A minibinder against twitching motility protein PilT

The target was twitching motility protein PilT from Oscillatoriophycideae, in a sequence that may represent only one domain. Its site was a patch of helices and adjoining loops, where leucines and aromatic residues lay among polar and charged side chains.

Target sequence: MLAVDTNTFVRLLTQDDEPQYDKSLQIFQKQDIFVPDTVLLETEWVLRFAYNFKPSEICQVFRNLLGLPNVHPTNATLIAQALRWHENSLDFADALHLAQSQSCSVLYTLDAKFAKR

Starting design, an 86-residue minibinder: NRRREEFEERAREFYERNIEDQAERAEEVAERDPQAGLLIAILIFVFAFVYQRALENYDEDGEEEYERRMEALKDAIERAIEEALQ

The two are predicted to dock like this:
């Protein structure tokens, strides 16, 4: 099982560097892949800010990528919930933090926008 | 105004010319290898998203970069399909 970094995802999804895209494609086709939560966070940020993808588009891509039988997230259920919140206007980092904190009675934050969820 | 309309027509023709072939070949791949077919479908989603952004966020100075990017995306998808059908 391979852990992949953010660049591996970005090359595959944006397809803007042919040699690195080809290598990423082979990895996703032939290897068992572990995806850290931090990689998903960074990839979402890159796609949104550097490539102008909308949250709904990023979530559609992520849901399908994480649905591949050889792609292993830390917790598919929590990530799926975070993606649903992200599609509904919650920042992805906030959505993932909330999903990971669901067993707690309250989530403390200094960010007024996040508190309004 | 005329320049934007001409760009949108070129972009639409390129997208429409390629999207049906891509979808048909992705289905062919999926019949043999569902995992590969799903991966190619993800790449086709990106192709469609880039096209949609060009229509929504027209940038006169970005026309050439957009066209180069769409050509690169088309070529990348075709390579993925060819590898999957080997």
């Amino acid at each position: 099982m391979l852990a992949v970094d953010t660049n591996t995802f970005v090359r595959l999804l944006t397809q803007d560097d042919e040699p690195q895209y080809d290598k990423s494609l082979q990895i996703f086709q032939k290897q068992d892949i572990f995806v850290p939560d931090t990689v998903l966070l960074e990839t979402e940020w890159v796609l949104r800010f550097a490539y102008n993808f909308k949250p709904s588009e990023i979530c559609q891509v992520f849901r399908n990528l994480l649905g591949l039988p050889n792609v292993h997230p830390t917790n598919a259920t929590l990530i799926a919930q975070a993606l649903r919140w992200h599609e509904n206007s919650l920042d992805f980092a906030d959505a993932l933090h909330l999903a990971q904190s669901q067993s707690c009675s309250v989530l403390y934050t200094l960010d007024a926008k996040f508190a309004k969820r | 105004n005329r320049r934007r309309e001409e760009f949108e027509e070129r972009a639409r023709e390129f997208y429409e010319r390629n999207i049906e072939d891509q979808a048909e070949r992705a289905e062919e791949v999926a019949e043999r290898d569902p995992q590969a077919g799903l991966l190619i479908a993800i790449l086709i989603f990106v192709f469609a998203f880039v096209y949609q952004r060009a229509l929504e966020n027209y940038d006169e100075d970005g026309e050439e970069e957009y066209e180069r990017r769409m050509e690169a995306l088309k070529d990348a998808i075709e390579r993925a399909i060819e590898e999957a059908l080997q």

Nothing was tested at the bench: all structures and effects on binding were a model's predictions. A script chose the edits, all in the binder, and each variant was built on and compared with the current lead, the best design up to that point. At the start, the binder met the target through its second and third helices.

The first variant, p.Leu73Phe in helix 3, came out ahead in the prediction. Leucine had rested against target Gln15 alone, whereas phenylalanine also reached Leu13 and Thr14. The broad ring probably covered this end of a target helix more fully than leucine could. Phe73 was carried forward.

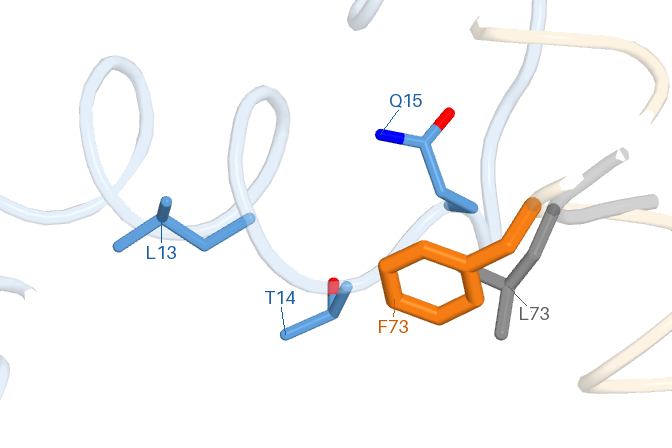
The p.Leu73Phe edit, with the old side chain in gray, the new one in orange, and target Leu13, Thr14 and Gln15 in blue. In every panel, a dashed line is a polar contact in that particular model; only those that persist from model to model count as bonds in the text.

With p.Ala76Ser, a turn further along helix 3, the design came out behind in the prediction. Serine kept alanine's packing against target Gln15 and Tyr21 and its backbone hydrogen bond to Tyr21, and added a hydrogen bond to Gln15. These contacts did not explain the setback, and the edit was dropped.

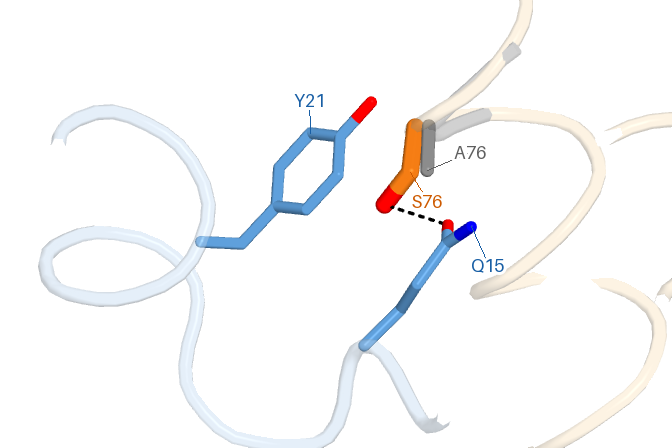
The p.Ala76Ser edit beside target Gln15 and Tyr21.

A variant combining p.Phe49Gln in helix 2 with p.Arg69Met and p.Arg79Asn in helix 3 came out far behind. In the current lead, binder Phe49 lay against target Phe53, Glu57, Gln60 and Val61, binder Arg69 grazed target Tyr51, and binder Arg79 touched target Tyr21 and formed salt bridges with Glu18 and Asp22. The variant could not be placed reliably on the target, so its contacts were unknown. Removing a large hydrophobic side chain and two positive charges together may have been too much, but no single edit could be blamed, and none was kept.

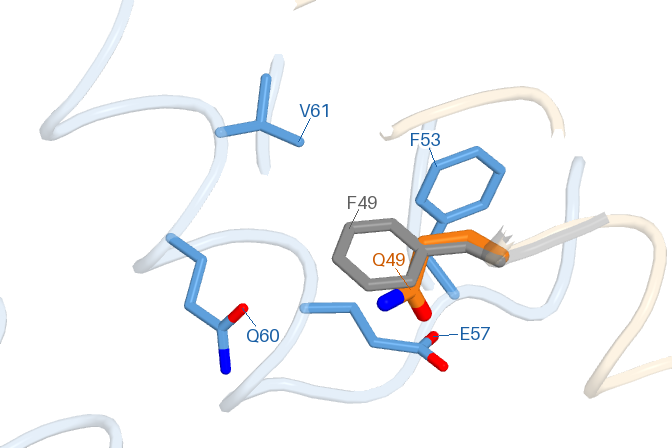
The p.Phe49Gln edit, laid onto the earlier design's pose, with target Phe53, Glu57, Gln60 and Val61.

The edits p.Phe45Thr in helix 2, p.Asn57Leu in a loop and p.Ala80Met in helix 3 together came out about level with the current lead. Binder Phe45 had leaned on target Gln60, while the smaller threonine only skimmed Asn64. Binder Leu57 firmed up a marginal contact with target Asn52, and Met80 kept alanine's contact with target Leu25 while extending to Gln29. Gains and losses may have cancelled, and the current lead stayed as it was.

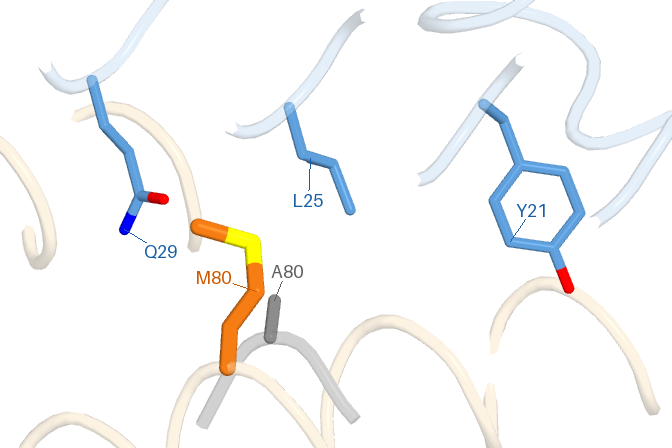
The p.Ala80Met edit with target Tyr21, Leu25 and Gln29.

In helix 2, p.Phe49Arg came out behind in the prediction. Arginine still met target Phe53 and Glu57, but not Gln60 or Val61. Binder Val46 also lost target Phe53, and binder Phe73 lost target Leu13, although some packing was gained elsewhere. A long, charged side chain may have suited this partly hydrophobic spot poorly, and it formed no salt bridge with target Glu57 in return. The edit was discarded.

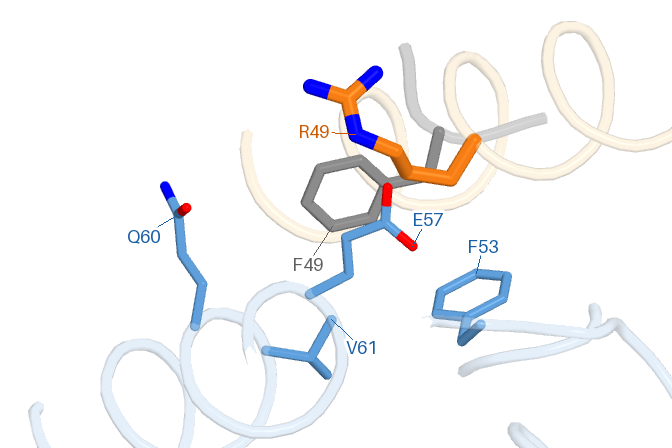
The p.Phe49Arg edit among target Phe53, Glu57, Gln60 and Val61.

At the same position, p.Phe49Ile came out ahead. Isoleucine also contacted only target Phe53 and Glu57, and binder Phe45 picked up target Val61, as it had in the arginine variant. This time, however, binder Val46 and Phe73 kept their partners. The likely advantage was a compact hydrophobic shape that fitted without disturbing nearby packing, even though it touched less of the target than phenylalanine had. Ile49 joined Phe73 in the current lead.

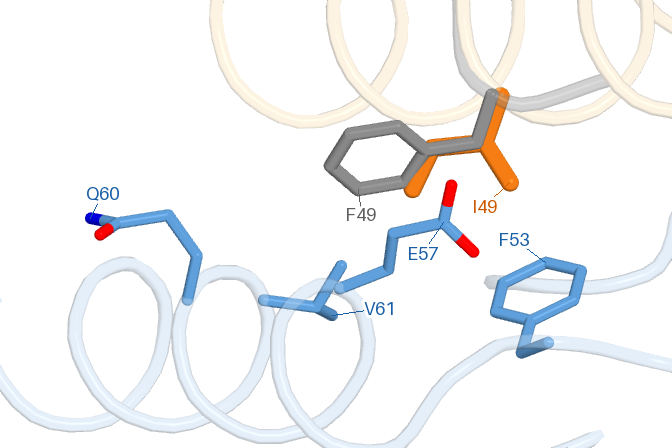
The p.Phe49Ile edit among target Phe53, Glu57, Gln60 and Val61.

The prediction put p.Arg53Glu, further along helix 2, far behind. Arginine had lain against target Asn52 and Lys54 and formed a salt bridge with Glu57, despite the nearby positive charge of Lys54. Glutamate made only glancing contact with target Tyr51 and Asn52. It plausibly suffered from sharing the charge of target Glu57 and from offering nothing in place of the lost contacts. The edit was not kept.

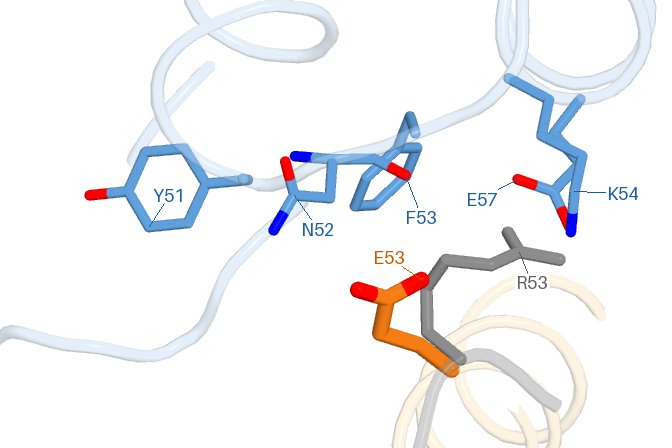
The p.Arg53Glu edit with target Tyr51, Asn52, Phe53, Lys54 and Glu57.

A variant combining p.Gln52Arg and p.Arg53Asn in helix 2 with p.Ala76Thr in helix 3 came out ahead in the prediction. Binder position 52 had no lasting contact with the target before or after. Binder Asn53 gave up the salt bridge to target Glu57, but removed the like-charge pairing with Lys54, stayed against Asn52 and hydrogen-bonded to the backbone of Tyr51 and Asn52. Binder Thr76 kept its packing against target Gln15 and added a hydrogen bond to it, while losing Tyr21. A short, neutral amide is a good partner for exposed backbone, which may have helped, but the edits were not tested separately. All three were carried forward.

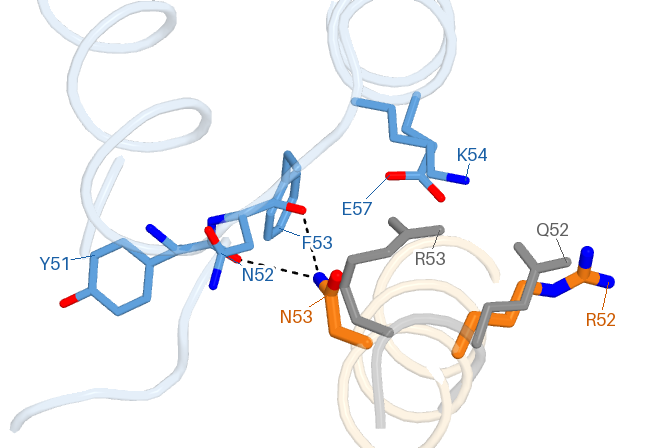
The p.Arg53Asn and p.Gln52Arg edits with target Tyr51, Asn52, Phe53, Lys54 and Glu57.

Back in helix 3, p.Phe73Met left the design far behind the current lead. Phenylalanine had covered target Thr14 and Gln15, and methionine held only Gln15. Among other shifts, binder Val46 lost target Phe53 and binder Asn53 lost its hydrogen bond to target Tyr51. Since leucine had also reached only Gln15, the position seemed to need a flat aromatic ring more than hydrophobicity alone. Phe73 stayed.

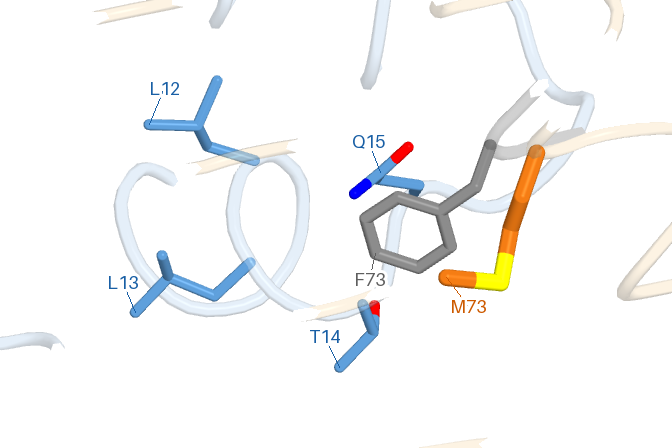
The p.Phe73Met edit beside target Leu12, Leu13, Thr14 and Gln15.

The helix 2 edit p.Phe45Tyr came out about even in the prediction. Tyrosine preserved the ring's contacts with target Gln60 and Val61 and added Glu57, but binder Asn53 lost its hydrogen bonds to the target backbone. The extra hydroxyl appeared to be tolerated without net benefit, and it was not adopted.

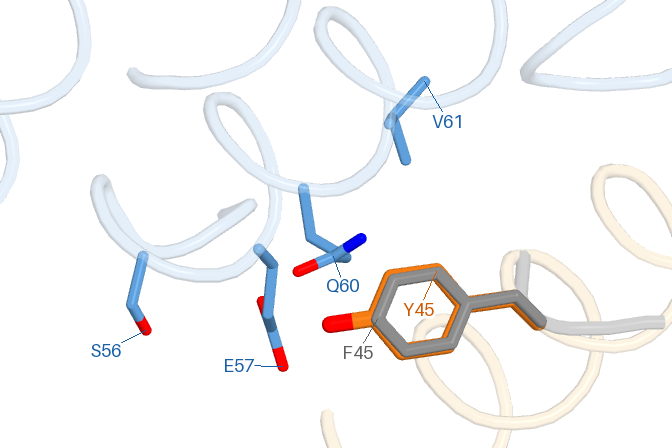
The p.Phe45Tyr edit with target Ser56, Glu57, Gln60 and Val61.

Together, p.Ile42His and p.Asn53Ser in helix 2 and p.Arg69Met in helix 3 came out far behind. Binder Ile42 had nestled against target Asn64, Leu65 and Leu68; histidine lost Leu68 and reached Leu13 and Val61, putting a polar ring in largely hydrophobic surroundings. Binder Ser53 only brushed the target residues whose backbone asparagine had bonded to. Binder Met69 kept target Tyr51 but lost arginine's packing and backbone hydrogen bond at Thr14 and its salt bridge with Asp16. Neighbouring binder Arg68 also let go of target Gln15 and Asp16. Any of these changes could have contributed, and the variant was set aside.

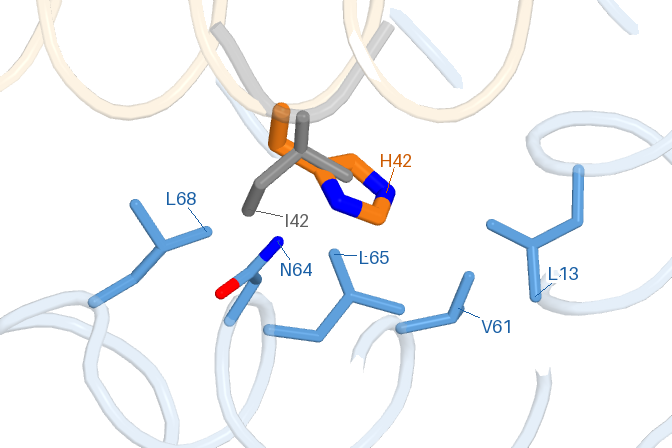
The p.Ile42His edit among target Leu13, Val61, Asn64, Leu65 and Leu68.

Near the end of helix 3, p.Glu83Lys fell far behind in the prediction. Glutamate had hydrogen-bonded to target Gln29, whereas lysine lost that bond and sat close to target Lys30. Trading a hydrogen bond for repulsion between positive charges was the probable cause, and Glu83 was retained.

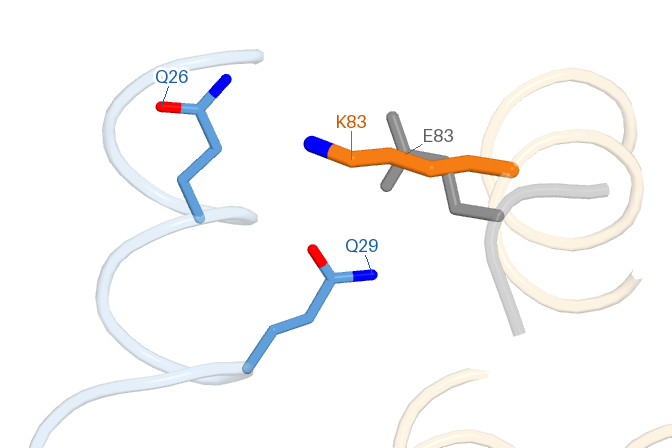
The p.Glu83Lys edit near target Gln26 and Gln29.

A variant with p.Glu8Gln in helix 1 and p.Gln35Asn and p.Ala48Gly in helix 2 came out roughly level. Binder positions 8 and 48 had no persistent target contact in either form. At position 35, the shorter asparagine still touched target Pro69 but lost glutamine's packing and hydrogen bond with Asn70. Binder Arg68 and Arg69 also lost their salt bridges to target Asp16, suggesting that these polar links were not essential. The current lead was unchanged.

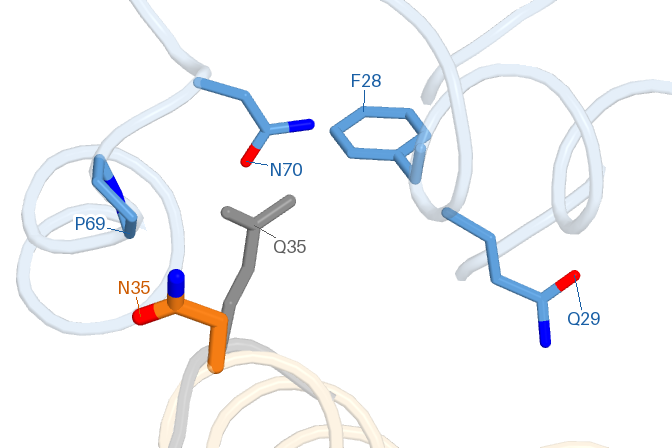
The p.Gln35Asn edit with target Phe28, Gln29, Pro69 and Asn70.

The single edit p.Gln35Ile made little difference to the prediction. Isoleucine could not form glutamine's hydrogen bond to target Asn70, but it still lay against Pro69 and Asn70 and added Gln29. Elsewhere, some contacts were gained and others lost. The position seemed to accept either a polar or a hydrophobic side chain, and Gln35 remained.

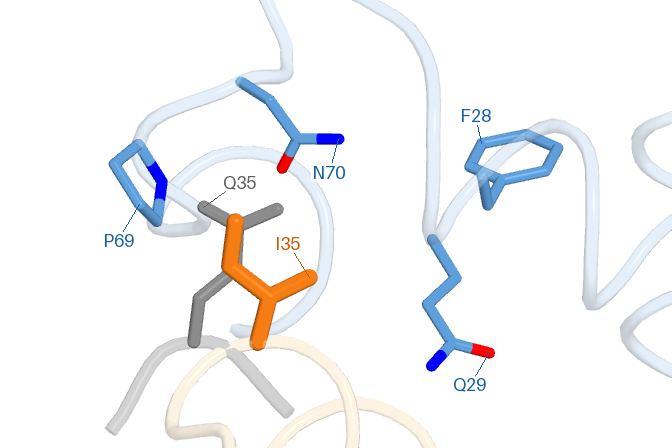
The p.Gln35Ile edit with target Phe28, Gln29, Pro69 and Asn70.

With p.Ile49Leu in helix 2, the design came out behind. Leucine kept isoleucine's contact with target Glu57 but lost Phe53. Binder Val46 lost that ring too, although binder Val50 gained it. The two side chains are isomers, so the difference probably lay in shape, with isoleucine's branch near the backbone fitting better beside target Phe53. Ile49 stayed.

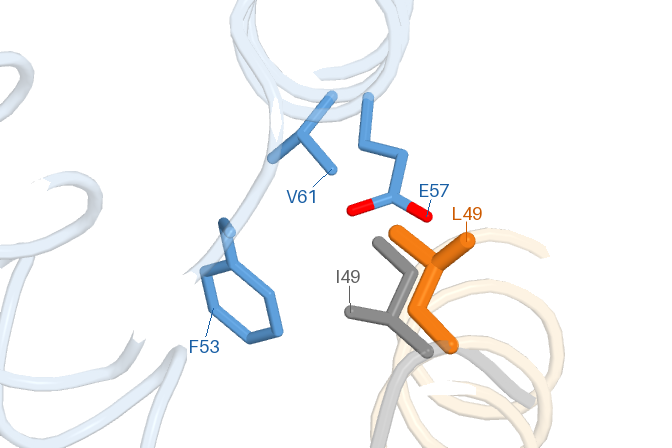
The p.Ile49Leu edit beside target Phe53, Glu57 and Val61.

The helix 2 combination of p.Leu39Ser, p.Leu43Val and p.Ile49Leu came out far behind in the prediction. In the current lead, binder Leu39 sat against target Phe28, Gln29 and Leu68, binder Leu43 against target Leu12, and binder Ile49 against target Phe53 and Glu57. No trustworthy arrangement of the complex emerged for the variant. Leu49 had already been unfavorable alone, and the larger drop suggested a further cost from shrinking the hydrophobic face at position 39, 43 or both. None of the edits was kept.

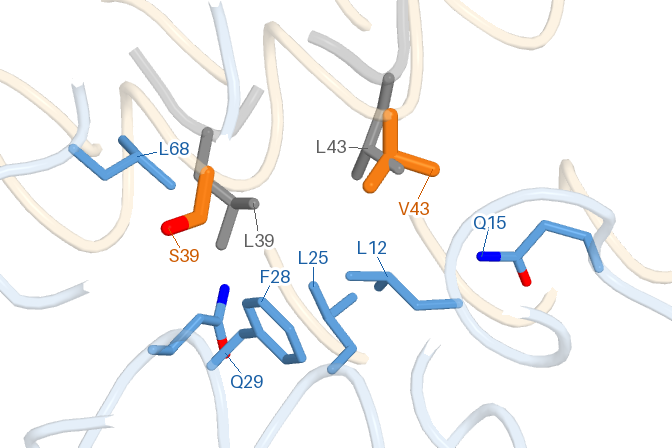
The p.Leu39Ser and p.Leu43Val edits with target Leu12, Gln15, Leu25, Phe28, Gln29 and Leu68.

In helix 3, p.Arg79Glu came out behind the current lead. Arginine had formed a salt bridge with target Asp22, and glutamate placed a negative charge beside it instead. Binder Glu83 also exchanged its hydrogen bond to target Gln29 for a salt bridge with Lys30, and other polar links were lost. Repulsion at target Asp22 was the simplest explanation, and Arg79 was retained.

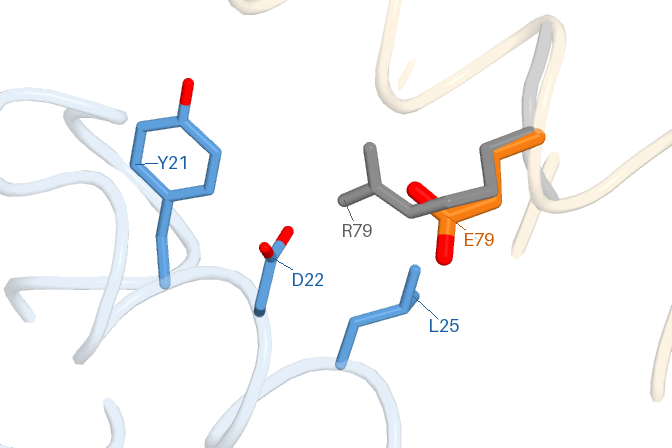
The p.Arg79Glu edit near target Tyr21, Asp22 and Leu25.

The best design overall carried p.Phe49Ile, p.Gln52Arg, p.Arg53Asn, p.Leu73Phe and p.Ala76Thr. It came out far ahead of the starting design in the prediction, and its interface was modelled with confidence.

Final design: NRRREEFEERAREFYERNIEDQAERAEEVAERDPQAGLLIAILIFVFAIVYRNALENYDEDGEEEYERRMEAFKDTIERAIEEALQ

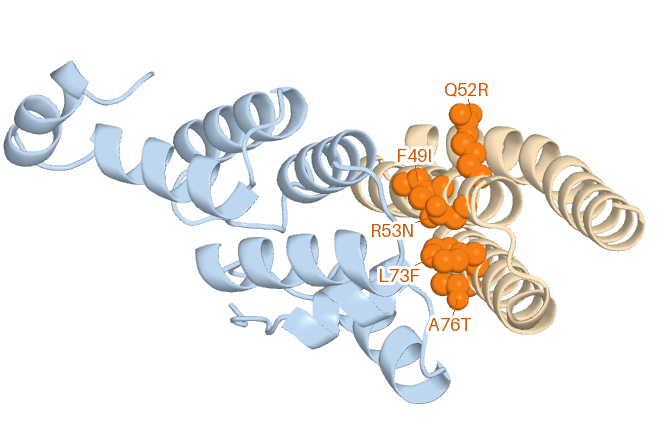
The final complex, with the target in pale blue, the binder in pale orange and the side chains that differ from the start as orange spheres.

Against this target, the predictions favored a hydrophobic face on binder helix 2, made of Leu38, Leu39, Ile42, Leu43, Phe45, Val46 and Ile49, with a more polar helix 3 alongside. Single edits gave the clearest preferences: isoleucine at position 49, next to target Phe53, and an aromatic ring at 73, over target Thr14 and Gln15. Charges did best when they complemented the target locally, with binder Arg79 facing target Asp22 and binder Glu83 near target Gln29 and Lys30. Binder Asn53 and Thr76 supplied hydrogen bonds to target loops, though they were favored only as part of a combined variant, and binder Arg68 and Arg69 engaged the target from Thr14 to Asp16 without being tested alone. Position 35 was permissive, and position 45 took tyrosine about as well as phenylalanine.

The predictions argued against arginine or leucine at binder position 49, leucine or methionine at 73, serine at 76, glutamate at 53 or 79, and lysine at 83. Less directly, combined variants warned against polar or smaller side chains at 39, 42 and 43. An added hydrogen bond or a wider reach did not by itself improve predicted binding; the favored side chains were those whose shape and charge suited their own patch of the target.